The starting design is a 63-residue minibinder that lays its second helix against the DNA repair protein RecO from Sporomusaceae, with loops extending the interface.

Target sequence: MNMSRQYVTEAILLAVRDSAHADRMVTLFSREHGKFQAIAHGARQPKSRLGGVLQPFASIRAALVNANGFDTITQCEILHSFREVREDIALLSYASFLSELITELWPERQPDEGVYDLLLTVFRLMPHRNPRIIALAAGWQLVSLAGFHPEYMVCVQCGAAIDQTAGFSCDQGGCICRQCQQEPLPLFGQSAGELMDKLLKLDWKKPDSFCVNARTLQQLENILYSYLEYQLGKPLKSLTFIKQLTRSSAMDKNSQ

Starting binder: MDDEYKEYAKKVQDALYNPSTEEGRELKRLFRELYKDLFGSDDGFDEYVKNIKFTGLFSEVED

The predicted pose of the binder on its target:
């Protein structure tokens, strides 16, 4: 028997692409089936039932049919729109970053229910919390879950507890004390390590608020972005925009 | 703080709607590319930009 199989899944829309013949290609992160791409035939037609519901970052229940190449979406209902995330430039940019992270770091068709629930919670919280801090915490947690957990408390070379003069090495995946540094490294002192600990331990079911030193926040952002680009071997498109969006004189004042 | 946020929001709004600087034109170009990658094309981008909200990235920390 080699008939097409129909199935239903809960998924988050990571991206939408227009395709030929009024079709749309979507990248889905499914609770049950992991990350994959699917096609929605005729989704750009004015009267399509699919066109209005295929919005990036939405949580949907989708009915699909297995097919050669890409599975086909036949029905779709919105579970959570997360409309506010698409209506604010900062929220959109950080949601795009987290979506690109999952797209680049998670294997095709490998479900991860913990990461799925994390992403849902982040999209729910972003309109009500500082999205820069939320995205930084989620970014570091995702990098860690993808297999690149940083060492942030002790020197990766000698094991000594770090002080304020330590740096971060992307290729060694952690901090290095001043004495073990053989080349200039971005600063990653004890204050950065303390913030990193809070970000990695943030419980999305009970998210605490905390005060963040602006310089330390920026240090961890810059290191996260460099670490990701090192691990992927390429820049992330969302980060190119975020860097331009967040460029400010505050960075110039702190660059000494 | 309120003045810093207002200046930032106006800068971003001016850059996206009708840029007059190289920085603003580059920001709009990058945003159009991001929009296209997320929504499938840049159809509707100009109308989207007119209606998009701005959250200050330098706003006060809130719980």
């Amino acid at each position: 028997m080699n008939m097409s199989r129909q199935y239903v899944t809960e998924a988050i829309l990571l991206a939408v692409r227009d395709s030929a013949h009024a079709d749309r290609m979507v990248t889905l992160f499914s609770r049950e089936h992991g990350k994959f791409q699917a096609i929605a035939h005729g989704a750009r037609q004015p009267k399509s039932r699919l066109g209005g519901v295929l919005q990036p970052f939405a949580s949907i229940r989708a009915a699909l049919v297995n097919a050669n190449g890409f599975d086909t979406i036949t029905q779709c209902e919105i579970l959570h729109s997360f409309r506010e995330v698409r209506e604010d430039i900062a929220l959109l940019s950080y949601a795009s970053f987290l979506s690109e992270l999952i797209t680049e770091l998670w294997p095709e068709r490998q479900p991860d229910e913990g990461v799925y629930d994390l992403l849902l919670t982040v999209f729910r919280l972003m309109p009500h919390r500082n999205p820069r801090i939320i995205a930084l915490a989620a970014g570091w947690q995702l990098v860690s879950l993808a297999g690149f957990h940083p060492e942030y408390m002790v020197c990766v070379q000698c094991g000594a507890a770090i002080d304020q003069t330590a740096g971060f090495s992307c290729d060694q995946g952690g901090c290095i004390c001043r004495q073990c540094q053989q080349e200039p490294l971005p600063l990653f002192g004890q204050s950065a390590g303390e913030l990193m600990d809070k970000l990695l331990k943030l419980d999305w079911k009970k998210p605490d608020s905390f005060c963040v030193n602006a310089r330390t926040l920026q240090q961890l952002e810059n290191i996260l972005y460099s670490y990701l680009e090192y691990q992927l071997g390429k820049p992330l498109k969302s980060l190119t925009f975020i860097k331009q969006l967040t460029r400010s004189s505050a960075m110039d004042k702190n660059s000494q | 703080m309120d003045d810093e946020y207002k200046e930032y929001a106006k800068k971003v709004q001016d850059a996206l709607y009708n840029p007059s600087t190289e920085e603003g034109r580059e920001l709009k170009r990058l945003f159009r590319e991001l929009y296209k990658d997320l929504f499938g094309s840049d159809d509707g981008f100009d109308e989207y930009v007119k209606n998009i909200k701005f959250t200050g990235l330098f706003s006060e920390v809130e719980d």

The binder's Leu27, Leu30, Phe31 and Leu34 gather around the target's Phe241, while binder Leu38 and Phe39 rest against target Pro56 and Leu92. One loop hydrogen-bonds to the backbone of target Val16 and Asp18, and another follows target Glu87 to Ile89.

Structures and binding changes alike come from a computational model's assessment of each variant, and none is measured. Each round mutates the working design, the best binder so far.

Q: Round 1 makes L27F/F31L/G40A/L57N. Binder Leu27 and Phe31 meet target Phe241, binder Gly40 bonds to target Val16 and Asp18, and binder Leu57 touches target Ala90 and Leu245. Do these mutations weaken the interaction?

A: Yes, the predicted interaction weakens. Binder Leu31 no longer reaches target Ile89 or Leu92, and Ala40 loses the backbone bond to target Asp18. The new Asn57 turns to target Arg129 and Asn130. These polar contacts probably fail to repay the lost hydrophobic packing.

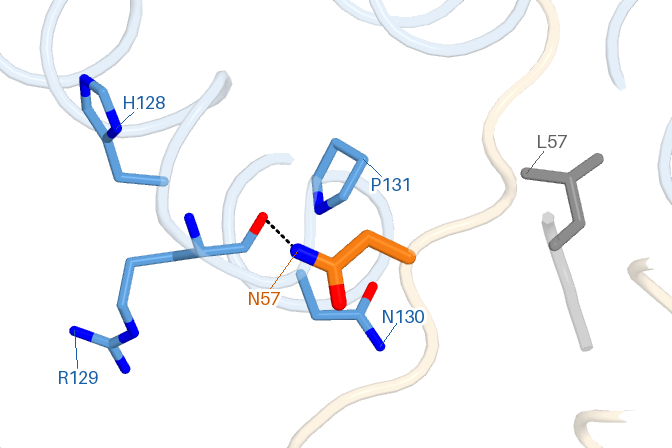
L57N near target Arg129 and Asn130, with the old binder overlaid on the new pose, the old side chain gray, the new one orange and target residues blue. These views use one predicted model apiece and draw its polar contacts as dashes; a bond that most other predictions lack is treated as absent in the text.

Q: Round 2 tries L16E/F58H, whose original side chains graze target Ile89 and Thr246, respectively. Would this variant bind more weakly than the working design, or more strongly?

A: More weakly, by prediction. Binder Glu16 finds no stable partner, and His58 only brushes target His128 and Asn130. Binder Leu38 also leaves target Pro56, but these small changes offer no clear explanation.

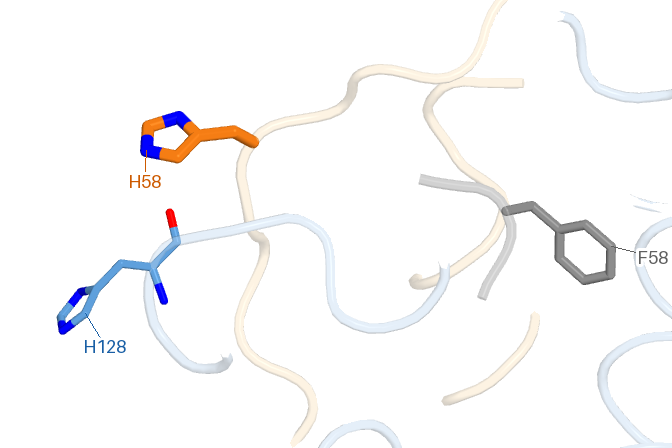
F58H beside target His128, with the old binder overlaid on the new pose.

Q: Round 3 brings L16R/L38Q/T55H/L57D. Binder Leu16 lies near target Ile89, Leu38 against target Pro56, Phe57 and Leu92, Thr55 at target Asp88, and Leu57 against target Leu245. True or false: this costs binding?

A: True, much of the predicted binding is lost. Binder Gln38 keeps its backbone bond but loses target Leu92, and Asp57 gives up the leucine's packing. Making these hydrophobic positions polar likely outweighs the new contacts of His55 with target Leu91 and Pro127.

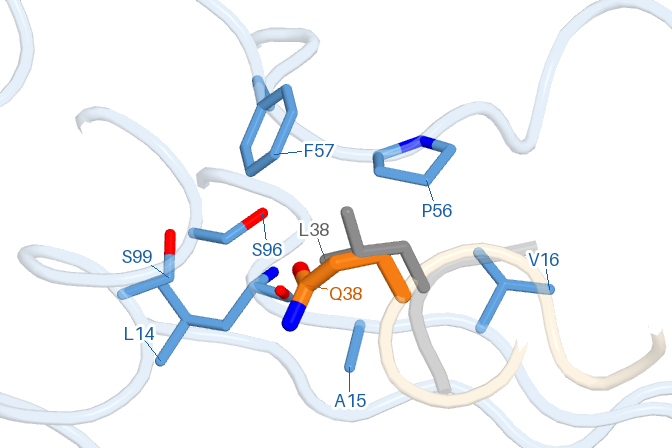
L38Q among target Val16, Pro56, Phe57 and Ser96.

Q: Round 4 introduces E23S/F31L/L34F/F54R. Binder Phe31 and Leu34 share target Phe241, while binder Glu23 and Phe54 make only glancing contact. How would you characterise the impact on the bound state?

A: The modelled bound state is greatly destabilised. The binder cannot be placed reliably, so its new contacts are unknown. Shrinking one core side chain while enlarging its neighbour may spoil the fit.

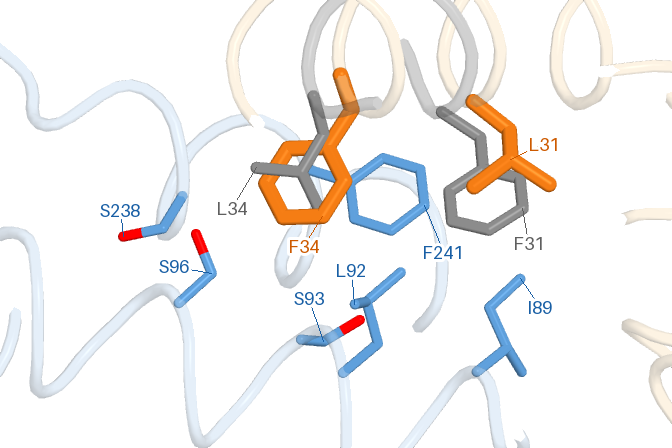
L34F and F31L with target Ile89, Leu92, Ser96 and Phe241.

Q: Round 5 tests D37S/V61K. Binder Asp37 forms a salt bridge with target Lys237, and binder Val61 has no lasting partner. Does the pair weaken or strengthen the grip?

A: It strengthens the predicted grip, and both mutations enter the working design. Binder Ser37 rests against target Lys237, and binder Phe54 now meets target Ala90 and Leu245. The salt bridge seems dispensable, and better loop packing may explain the gain, though neither mutation is tested alone.

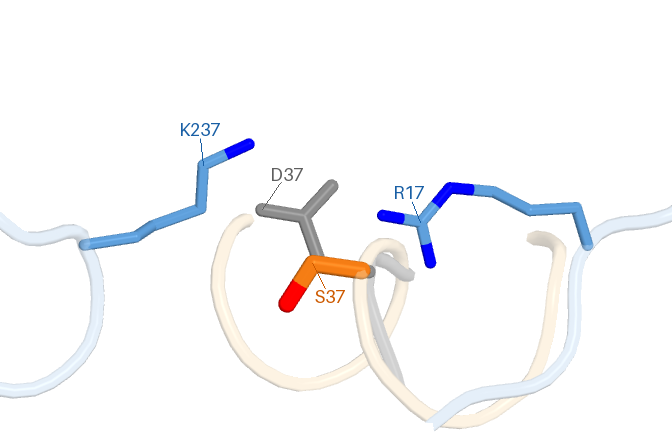
D37S near target Arg17 and Lys237.

Q: Round 6 makes V12A/L30M/F31L/F54Y. Binder Val12 and Phe54 touch target Leu245, while binder Leu30 and Phe31 flank target Phe241. Gain, loss or wash?

A: A predicted loss. Binder Met30 preserves the leucine's contacts, but Ala12 and Tyr54 withdraw from target Leu245, and Leu31 again misses target Ile89 and Leu92. Thinner hydrophobic packing is the likely cause.

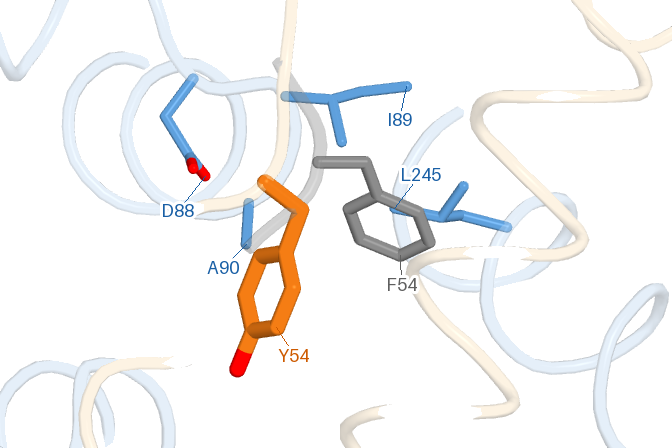
F54Y with target Asp88, Ile89, Ala90 and Leu245.

Q: Round 7 tries E4I/K11E/Q13A/L38F. The three first-helix residues only skim the target, while binder Leu38 occupies the pocket by target Pro56 and Phe57. Does this weaken the interaction?

A: No, the computed interaction is essentially unaffected, and the working design stays as it is. Binder Phe38 trades target Leu92 for Leu14 and Ala15, and binder Ile4 reaches target Met251. The pocket apparently has room for an aromatic ring.

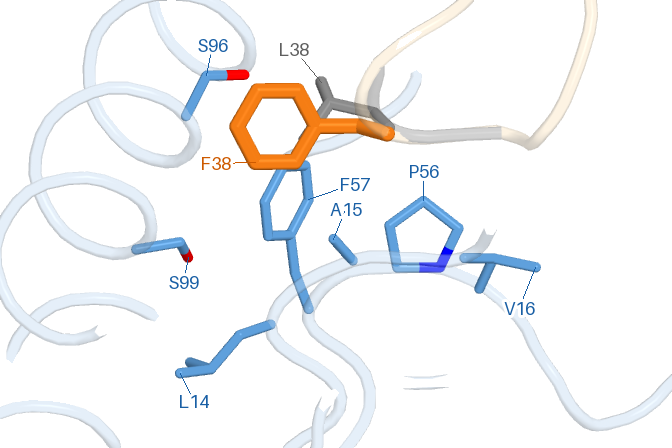
L38F among target Leu14, Ala15, Pro56 and Phe57.

Q: Round 8 brings Y8L/F31H/L34Q/L38F. Binder Tyr8 bonds to the backbone of target Leu245, and the other three residues cover a surface including target Phe241 and Leu92. Would binding be weaker or stronger?

A: Far weaker, the model predicts, and no trustworthy arrangement emerges. Since L38F is tolerated in round 7, suspicion falls on the polar replacements at binder positions 31 and 34, possibly alongside the lost tyrosine.

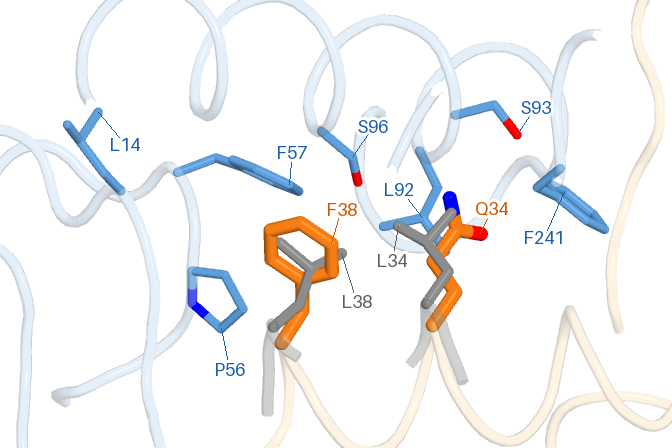
L38F and L34Q near target Phe57, Leu92, Ser96 and Phe241.

Q: Round 9 introduces E33K/I52T/F54K/S59G. Binder Ile52 and Phe54 lean on target Ile89 and its neighbours, while binder Glu33 and Ser59 are marginal. True or false: the binder gives up some binding?

A: True, and the predicted loss is large. The binder shifts, its Thr52 retains only target Ile89, and its Lys54 has no settled contact. This loop probably needs hydrophobic side chains to stay seated.

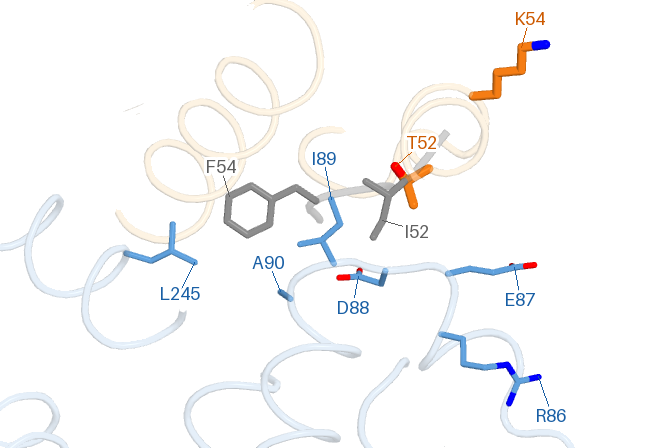
I52T and F54K beside target Arg86 to Ala90 and Leu245.

Q: Round 10 tests E26M/L38Y/K53R/F54W. Binder Glu26 grazes target Gln244, Leu38 fills its pocket, Lys53 pairs with the backbone of target Glu87 and Ile89, and Phe54 touches target Ile89, Ala90 and Leu245. What happens to the bound state?

A: It is destabilised in the model. Binder Tyr38 adds a hydrogen bond to target Ser96, but Arg53 loses the bond to target Ile89, and Trp54 touches that residue alone. The bulkier loop may fit less well.

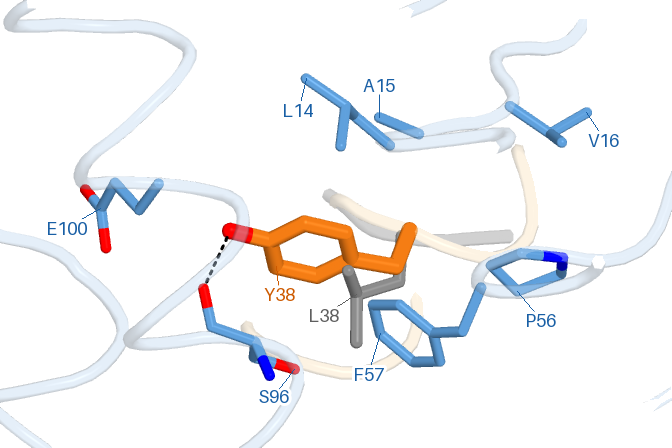
L38Y among target Leu14, Pro56, Phe57 and Ser96.

Q: Round 11 makes I52L/T55D/G56N/E60R. Binder Ile52 lies along target Glu87 to Ile89, Thr55 bonds to target Asp88, and binder Gly56 and Glu60 hardly engage. Does the grip weaken or strengthen?

A: The predicted grip strengthens, and all four mutations are carried forward. Binder Asn56 hydrogen-bonds to target Asp88 through both backbone and side chain, and touches target Leu91. That plausibly compensates for the lost threonine side-chain bond, although its contribution is not isolated.

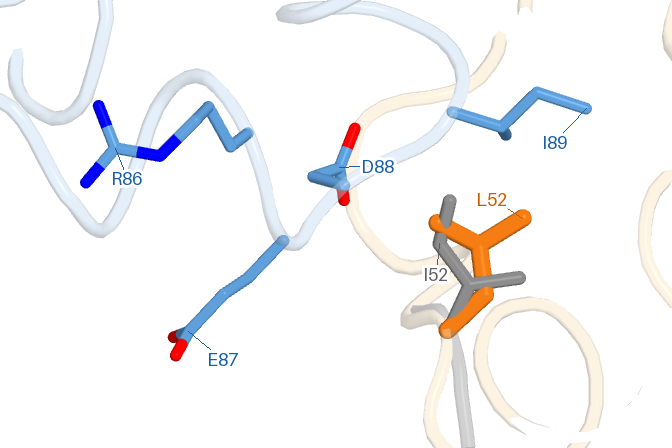
I52L alongside target Arg86, Glu87, Asp88 and Ile89.

Q: Round 12 tries E4Q/Y8F/Y48Q/L57F. Binder Glu4 is peripheral, its Tyr8 and Tyr48 bond to the backbones of target Leu245 and Arg86, respectively, and its Leu57 touches target Ile89 and Leu245. Quick check: gain, loss or wash?

A: Loss, as computed. Binder Gln48 and Phe57 keep their predecessors' contacts, but Phe8 lacks the hydroxyl that bonds to target Leu245. That may matter, as may binder Leu38 slipping off target Leu92.

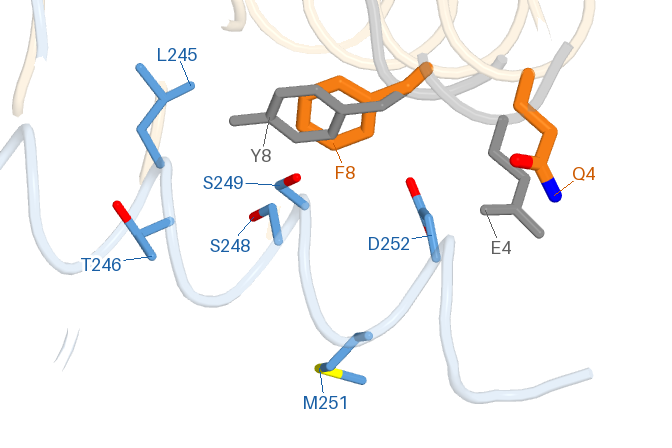
Y8F and E4Q near target Leu245, Ser248, Ser249 and Met251.

Q: Round 13 brings L27F/S37W/D55Y/N56V. Binder Leu27 meets target Phe241, Ser37 touches target Lys237, and binder Asp55 and Asn56 bond to target Asp88. Is the interaction weakened?

A: Yes, it is predicted to weaken, even though binder Trp37 and Val56 find additional partners. Valine cannot make the asparagine's side-chain bond to target Asp88, and binder Leu30 loses target Phe241. The added contacts seem less valuable than those surrendered.

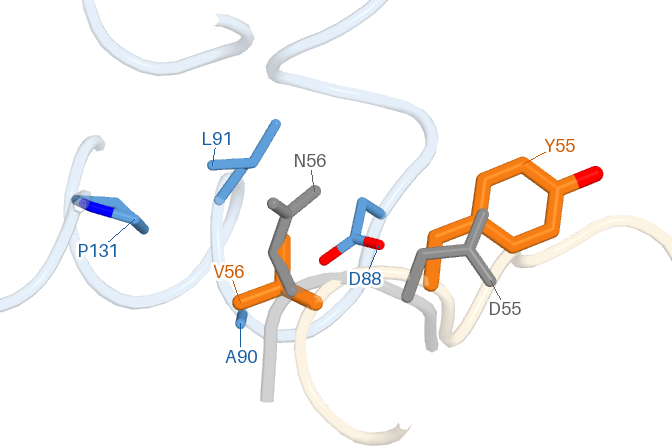
N56V and D55Y with target Asp88, Ala90, Leu91 and Pro131.

Q: Round 14 introduces F31D/E33Q/K61R/E62M. Binder Phe31 spans target Ile89, Leu92 and Phe241, while the other three make faint contact. Would this variant bind more weakly or more strongly?

A: Much more weakly, by prediction. Binder Asp31 reaches only target Ile89, and binder Tyr8 loses its hydrogen bond. Burying a carboxylate among hydrophobic groups is costly, making F31D the likeliest cause.

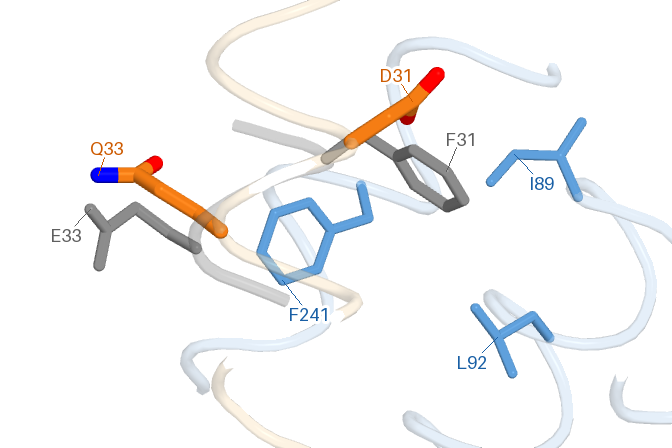
F31D and E33Q near target Ile89, Leu92 and Phe241.

Q: Round 15 tests D14R/S20K, at binder positions with no persistent target contact. True or false: some binding is lost?

A: False, predicted binding stays about the same, and the pair is not adopted. Neither new side chain engages the target, which probably explains why so little changes.

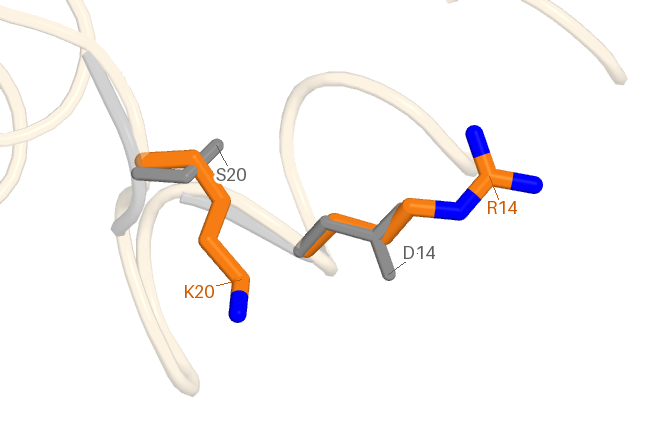
D14R and S20K, with no target residue close enough to draw.

Q: Round 16 makes K11E/D14R/F58P/S59P. Binder Lys11 brushes target Ser248, Asp14 is free, Phe58 touches target Arg132 and Ser249, and Ser59 bonds to target Asn130. How is the bound state affected?

A: The modelled bound state is stabilised, and all four join the working design. Binder Glu11, Arg14, Ser20 and Thr21 engage the target's tail around Asp252. Binder Pro58 meets target Leu245 and Thr246, and Pro59 meets target Arg132. K11E and D14R each appear earlier without a net gain, so the benefit may depend on their pairing or on prolines stiffening the loop.

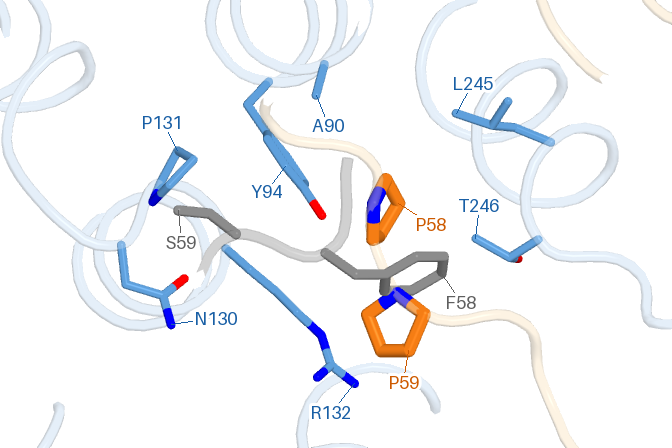
F58P and S59P beside target Asn130, Arg132, Leu245 and Thr246.

Q: Round 17 tries V12S/L30E/N51F/K53I. Binder Val12 touches target Leu245, Leu30 lies on target Thr240, Phe241 and Gln244, Asn51 grazes target Glu87, and Lys53 bonds to target Glu87 and Ile89. Does this loosen or tighten the grip?

A: It loosens the predicted grip considerably. The binder moves, its Glu30 scarcely reaches the target, and its Ile53 lacks the former backbone bonds. A charge in the hydrophobic face and a detached loop could both contribute.

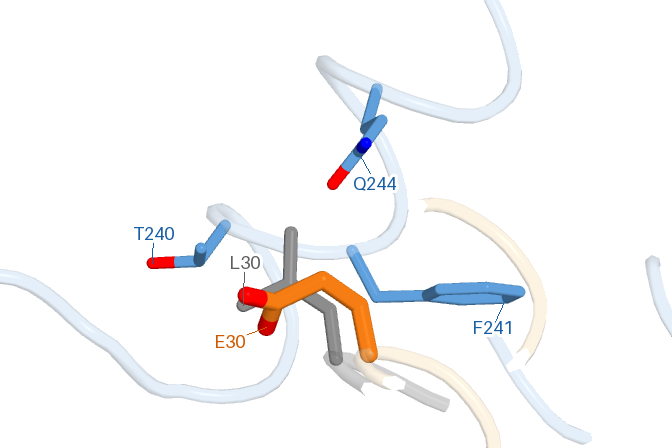
L30E facing target Thr240, Phe241 and Gln244.

Q: Round 18 brings E11Q/E23K/L38P/L57R. Binder Glu11 touches the target's tail, Glu23 forms a salt bridge with target Arg247, Leu38 sits in its pocket, and Leu57 meets target Leu245. Gain, loss or wash?

A: A large predicted loss. The binder changes position, its Gln11, Lys23 and Arg57 disengage, and its Pro38 misses target Leu92. Charge reversal, lost packing and a proline straining the helix are all plausible causes.

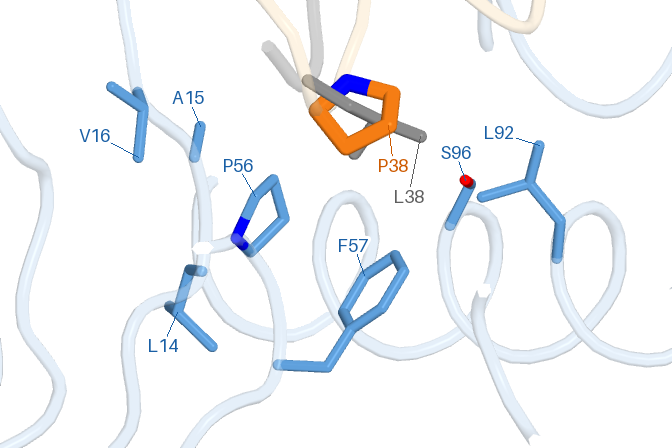
L38P among target Val16, Pro56, Phe57 and Leu92.

The best design overall comes from round 16 and includes the mutations of rounds 5 and 11. It carries K11E/D14R/D37S/I52L/T55D/G56N/F58P/S59P/E60R/V61K and is predicted to bind far better than the start, with a confidently modelled interface.

Final binder: MDDEYKEYAKEVQRALYNPSTEEGRELKRLFRELYKSLFGSDDGFDEYVKNLKFDNLPPRKED

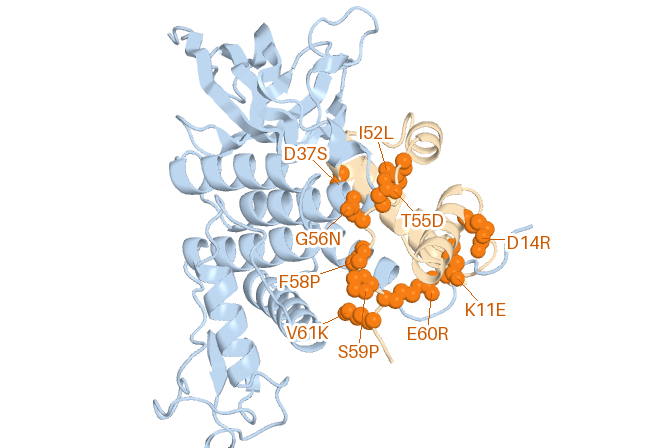
The final complex, with the target pale blue, the binder pale orange and side chains that differ from the start as orange spheres.

Against this target, the predictions favor a hydrophobic helix face: binder Leu27, Leu30, Phe31 and Leu34 around target Phe241, followed by binder Leu38 and Phe39 near target Pro56. Every variant replacing binder Phe31 fares worse, although always with other mutations present. Position 38 appears to accept leucine or phenylalanine.

Around that core, they favor hydrophobic side chains at binder positions 12, 52, 54 and 57, backbone pairing through Gly40 and Lys53, and hydrogen-bonding side chains such as Tyr8 and Asn56. A small serine at 37, and Glu11 and Arg14 together with Pro58 and Pro59, belong to the improving combinations. The predictions argue against polar or charged residues in the binder's hydrophobic face, proline within its main helix, and extra bulk that comes at the expense of existing hydrogen bonds and packing.